# Swapping side chains on a minibinder for alpha-tubulin N-acetyltransferase

The target was the N-acetyltransferase domain of alpha-tubulin N-acetyltransferase from Tetrahymena thermophila. Its site consisted mostly of strands and loops, with exposed hydrophobic side chains among polar and charged ones.

Target sequence: MEFNFIINKLVQLDQQGLGVYIPRASRSKVSSQQEQQLGQVLNTMGERSAIAQGLKQVITNYDKVQGTDQRVYIVAEGRTCQGFLKVGQKNLFYRDMMGNIKEIKPLCVLDFYVHESCQRQGYGKLLFEYMIQCEQTSPEKLAYDRPSPKLIAFLKKHYNLVKYIAQNNNFVVFDQYF

Starting binder, a helical design of 65 residues: ISLFEIIRAMGYSEDYEEAIRELFRLYKRYKREGRPNPAIRERFYEAIMELQQKIRDREDRRPPQ

The binder's second and third helices lay across target F93, R95, I101 and E103, and the third also reached target D145, R146 and the loop around N169. All structures and binding effects described here were computed, not measured. Each candidate carried several swaps and was compared with the incumbent, the best design so far. Swap positions always refer to the binder.

## Y27V and R61Q

The first candidate swapped Y to V at position 27 and R to Q at position 61. Y27 had rested on target I101 and hydrogen-bonded to its backbone, while R61 had grazed target Q57. Predicted affinity fell sharply. No reliable pose emerged, but losing tyrosine's reach and hydroxyl seemed the likelier cause.

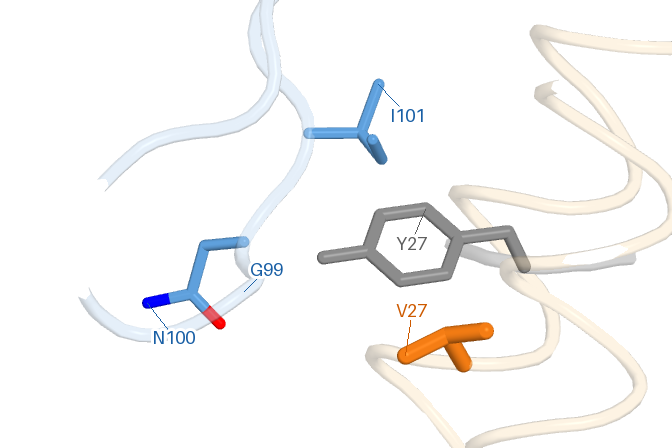
Y27V beside target G99, N100 and I101, with the old side chain gray, the new one orange and target residues blue. In every panel, a dashed line is a polar contact in that particular model; the discussion ignores those that don't recur across predictions.

## R41N and E42Q

Swapping R to N at position 41 and E to Q at position 42 altered residues that had met target M98 and G99 and salt-bridged target R95, respectively. Computed affinity stood about level with the incumbent's, and the swaps were not kept. N41 only brushed the target, while Q42 hydrogen-bonded to R95, suggesting that a neutral partner could serve this arginine.

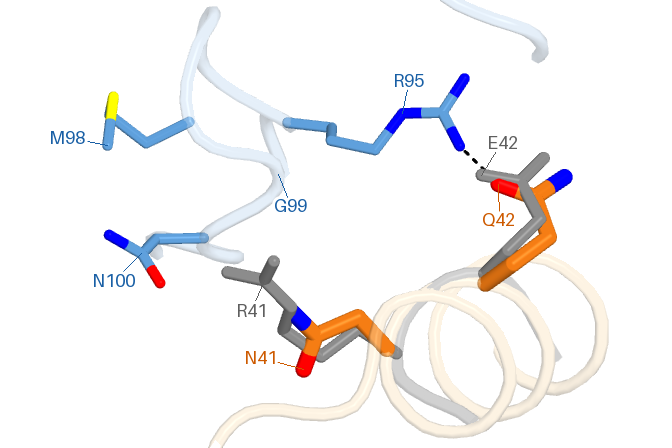
R41N and E42Q beside target R95, M98 and G99.

## R41L, Y45R and M49F

This candidate swapped R to L at position 41, Y to R at 45 and M to F at 49. On the target, R41 had touched M98 and G99; Y45 had engaged R95, I101, Q167 and N168; and M49 had covered F93, N168 and N169. The variant was predicted to bind far worse than the incumbent. L41 made no lasting contact, F49 lay against the strands, and R45 sat near target R95, where repulsion plausibly contributed.

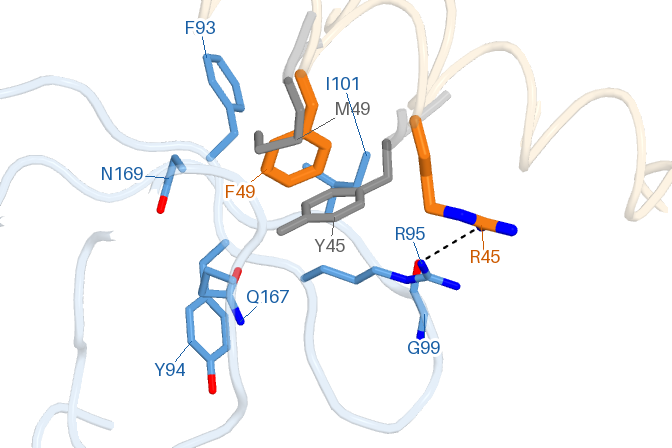
Y45R and M49F among target F93, R95, I101 and Q167.

## E42R, M49F and Q65D

Next came E to R at position 42, M to F at 49 and Q to D at 65. E42 had paired with target R95, M49 had spanned target F93, N168 and N169, and Q65 had been free. In the predictions, the swaps appeared to compromise binding. R42 scarcely met R95, F49 missed F93, and D65 stayed free. Either lost interaction could have mattered.

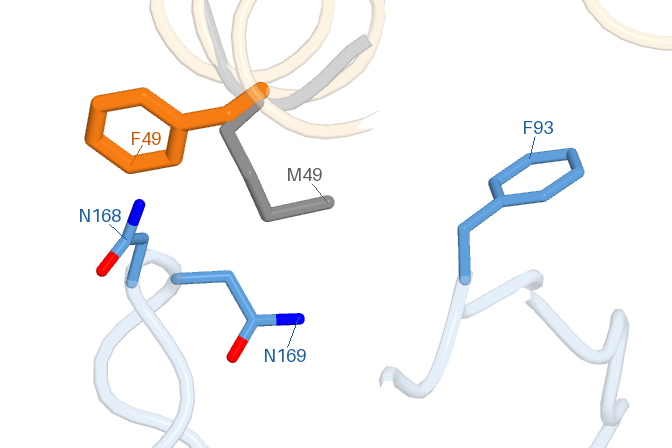
M49F beside target F93, N168 and N169.

## Q52T, R56Y and P63L

The swaps were Q to T at position 52, R to Y at 56 and P to L at 63. Q52 had hydrogen-bonded to the backbone of target N91, R56 had salt-bridged target D145, and P63 had lacked a partner. Modelled affinity went down. The pose shifted, with Y56 against target N169 and L63 bonded backbone to backbone with target K56. These contacts apparently did not repay the lost polar links and binder M49's departure from target F93.

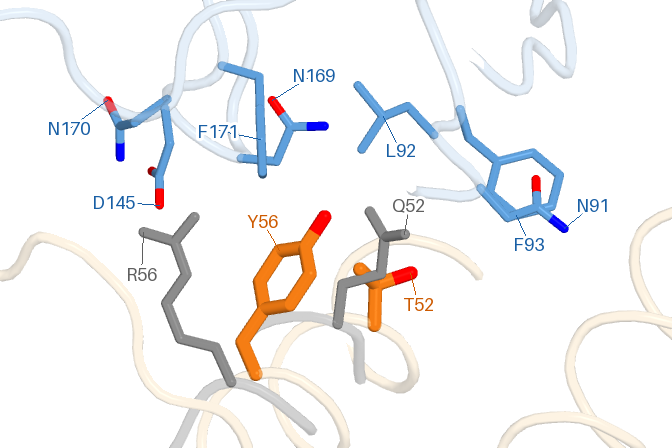
R56Y and Q52T near target N91, F93, D145 and N169.

## R21K and Y27Q

Swapping R to K at position 21 and Y to Q at 27 changed the partners of target E103 and I101. Expected affinity stood far below the incumbent's, and no trustworthy pose resulted. Since lysine preserved the charge, suspicion fell mainly on the missing aromatic ring.

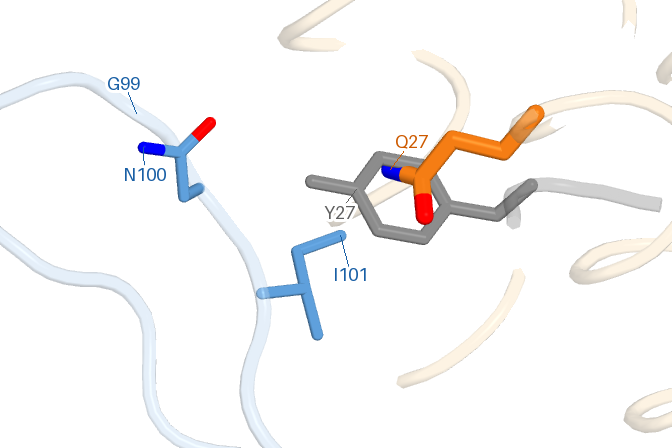
Y27Q beside target G99, N100 and I101.

## A39E, R56Q and D60E

This candidate swapped A to E at position 39, R to Q at 56 and D to E at 60. A39 had been free, R56 had paired with target D145, and D60 had skimmed target Q57, I59 and K64. It was predicted to bind about as well as the incumbent, which stayed. E39 remained free, Q56 hydrogen-bonded to D145, and E60 rested on I59 and salt-bridged target R146. One bridge gained may have offset another lost.

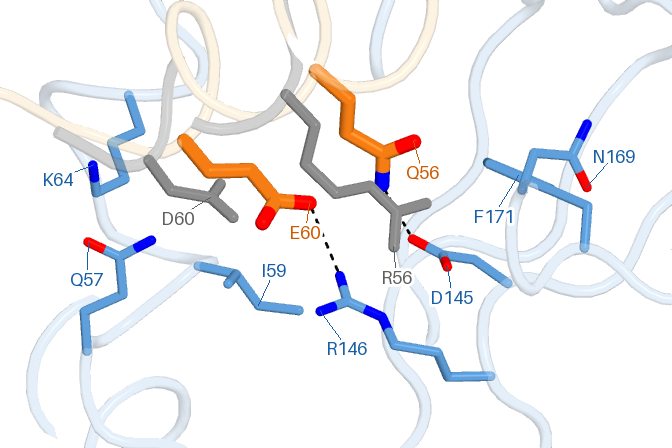
D60E and R56Q among target I59, K64, D145 and R146.

## F24Q and E59G

The swaps were F to Q at position 24 and E to G at 59. F24 had pressed against target F93, I101 and E103, while E59 had bonded to target K64 and K90. Computed binding appeared to suffer severely. The binder could not be placed with confidence; lost hydrophobic cover and a helix loosened by glycine were both plausible causes.

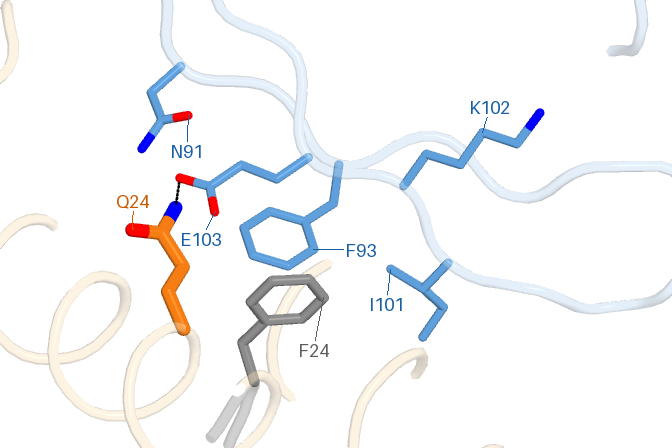
F24Q beside target F93, I101 and E103.

## Y45H, I48V and M49V

Next came Y to H at position 45, I to V at 48 and M to V at 49. Y45 had spanned target R95, I101, Q167 and N168, and the other two had shared target F93. Predicted affinity dropped steeply, leaving no dependable pose. Shortening three neighboring side chains together probably hollowed out the third helix's binding face.

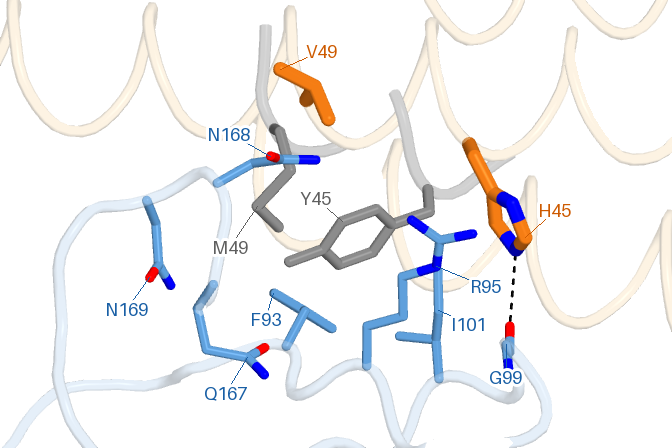
Y45H and M49V among target F93, R95 and N168.

## Y27H and R62Y

This candidate swapped Y to H at position 27, the partner of target I101, and R to Y at 62, previously unengaged. Modelled affinity stood below the incumbent's. H27 still touched I101 but lost the hydrogen bond to its backbone, while Y62's backbone bonded to target K64. The shorter ring seemed to do only part of tyrosine's job.

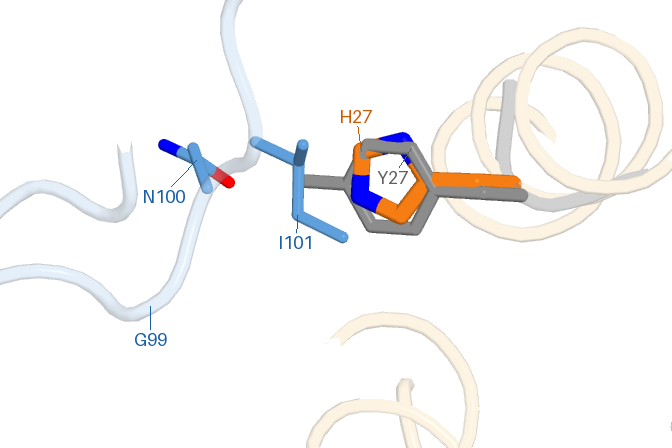
Y27H beside target G99, N100 and I101.

## Y27V, Y45D and D60Q

The swaps were Y to V at position 27, Y to D at 45 and D to Q at 60. Both tyrosines had touched target I101 and bonded to the target backbone, whereas D60 had made only glancing contacts. The variant was expected to bind far worse than the incumbent. No credible pose was found, probably because both rings were gone.

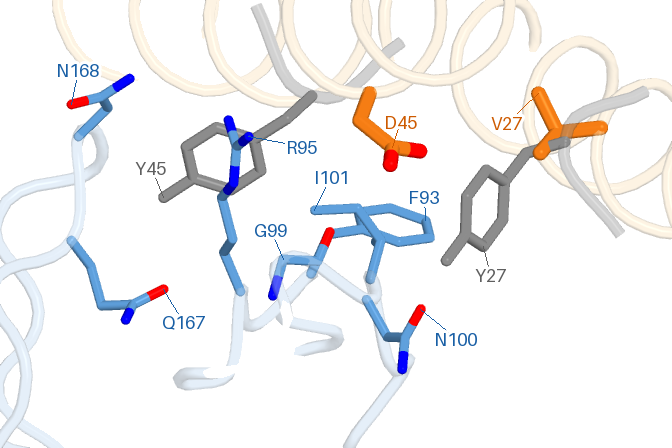
Y45D and Y27V near target R95, I101 and N168.

## F24D, R41P and R56H

This candidate swapped F to D at position 24, R to P at 41 and R to H at 56, whose target partners had included F93, M98 and D145, respectively. In the calculations, binding appeared badly compromised, and the pose was uncertain. A charge facing a hydrophobic patch, a proline within a helix and a lost salt bridge could each have contributed.

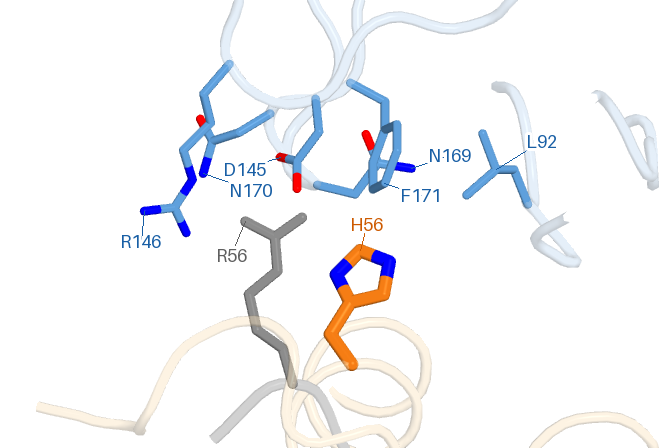
R56H near target D145, R146 and N169.

## R21Q, Q53L and D60E

Next came R to Q at position 21, Q to L at 53 and D to E at 60. R21 had salt-bridged target E103, Q53 had lacked a steady partner, and D60 had only skimmed the surface. Predicted affinity went up, and this candidate became the incumbent.

Q21 held E103 through a hydrogen bond, and L53 settled against target N169. E60 reached target I59 and R146, despite the nearby negative charge of target D145, and its backbone bonded to target K64. Added packing and glutamate's longer reach probably helped, though no swap could be credited alone.

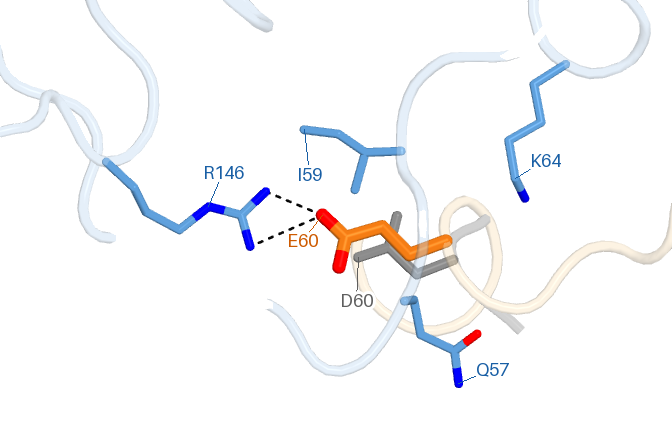
D60E among target Q57, I59, K64 and R146.

## E42Q and E60D

Swapping E to Q at position 42 and E to D at 60 altered the salt-bridge partners of target R95 and R146. Computed affinity stood far below the new incumbent's. Q42 hydrogen-bonded to R95, while D60 kept its bridge but lost target I59 and K64. Because Q42 had been tolerated earlier, albeit beside N41, the shorter acid seemed the likelier cause.

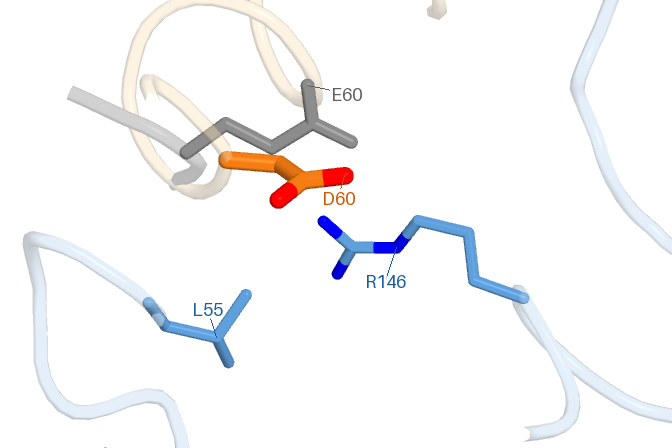
E60D near target L55 and R146, with the old binder laid onto the new pose.

## R41N and E42Q, revisited

The swaps R to N at position 41 and E to Q at 42 returned, again replacing partners of target M98, G99 and R95. The variant was predicted to bind better than the incumbent and replaced it. Both amides hydrogen-bonded to R95, and N41 also bonded to G99's backbone. Binder Q52 gained packing against target L92 and F93, while binder Y45 left target I101. N41's firmer engagement may explain why a formerly neutral pair helped in this background.

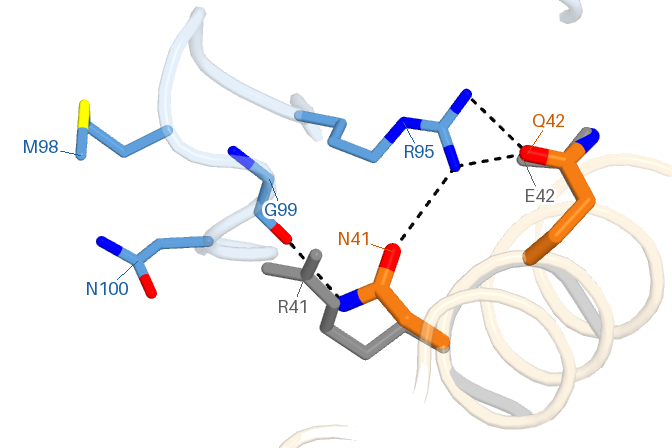
R41N and E42Q beside target R95, M98 and G99.

## A9E and N37S

This candidate swapped A to E at position 9 and N to S at 37, neither of which had steadily touched the target. In the predictions, the pair appeared to weaken binding. Both new residues remained unengaged, and binder Y45 regained target I101, so the contacts did not explain the loss.

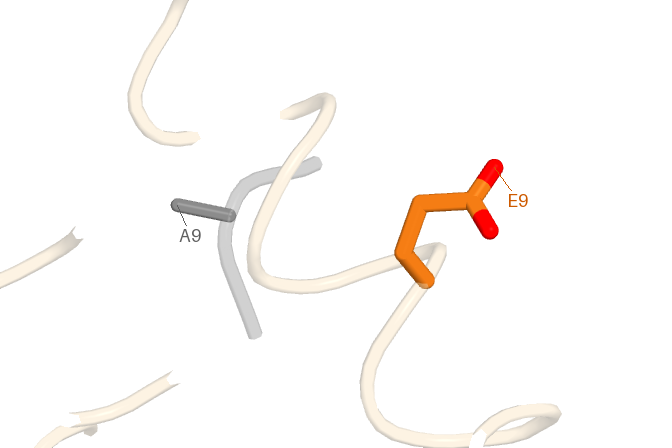
A9E, with the old binder laid onto the new pose and no target residue close enough to draw.

## F24L and E60Q

The swaps were F to L at position 24 and E to Q at 60. F24 had covered target F93, I101 and E103, and E60 had engaged target I59, K64 and R146. Predicted affinity fell sharply. L24 reached only F93, Q60 lost the salt bridge, and binder Q21 and N41 lost their hydrogen bonds. Reduced cover, lost charge or both could have been responsible.

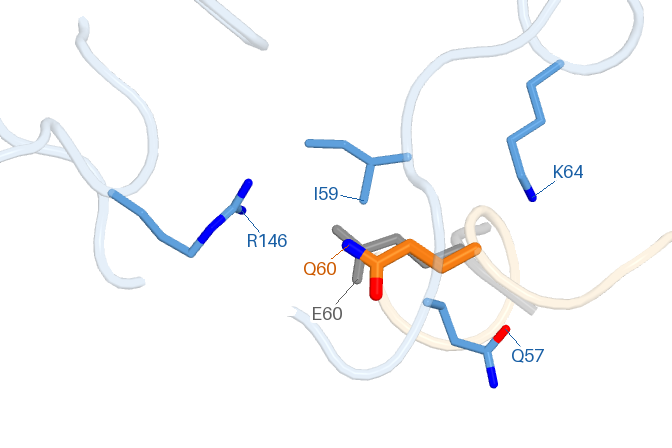
E60Q among target Q57, I59, K64 and R146.

## The resulting design and what the target favored

The best design overall carried R to Q at position 21, R to N at 41, E to Q at 42, Q to L at 53 and D to E at 60. It was predicted to bind better than the starting design, through a confidently modelled interface.

Final sequence: ISLFEIIRAMGYSEDYEEAIQELFRLYKRYKREGRPNPAINQRFYEAIMELQLKIRDREERRPPQ

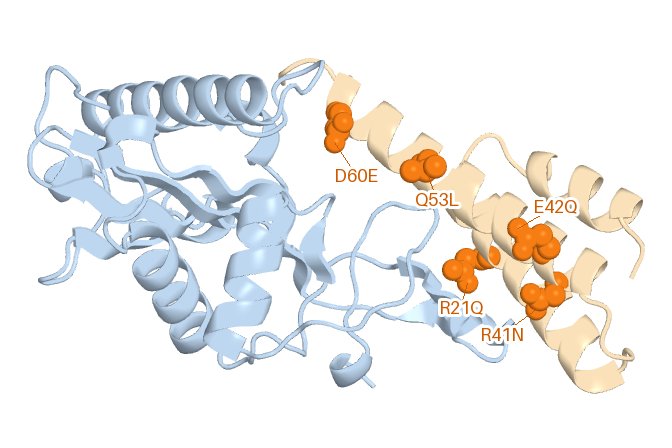
The final complex, with the target pale blue, the binder pale orange and the side chains changed from the start as orange spheres.

The predictions favored keeping large hydrophobic side chains over target F93 and I101: phenylalanine at binder position 24, isoleucine at 48 and methionine at 49. They also favored tyrosines at 27 and 45, which combined packing with hydrogen bonds to the target backbone.

Around that core, they favored amides at binder positions 21, 41, 42 and 52, leucine at 53, and glutamate at 60, with the length and charge to engage both target I59 and R146. Opposite target D145, position 56 accommodated arginine or glutamine.

Candidates fared worse in the predictions when they shrank core side chains, made them polar, put phenylalanine at 49 or set arginine at 42 or 45 beside target R95. Glycine and proline in the third helix also accompanied large losses. Since swaps always came in groups, each of these preferences remained an inference.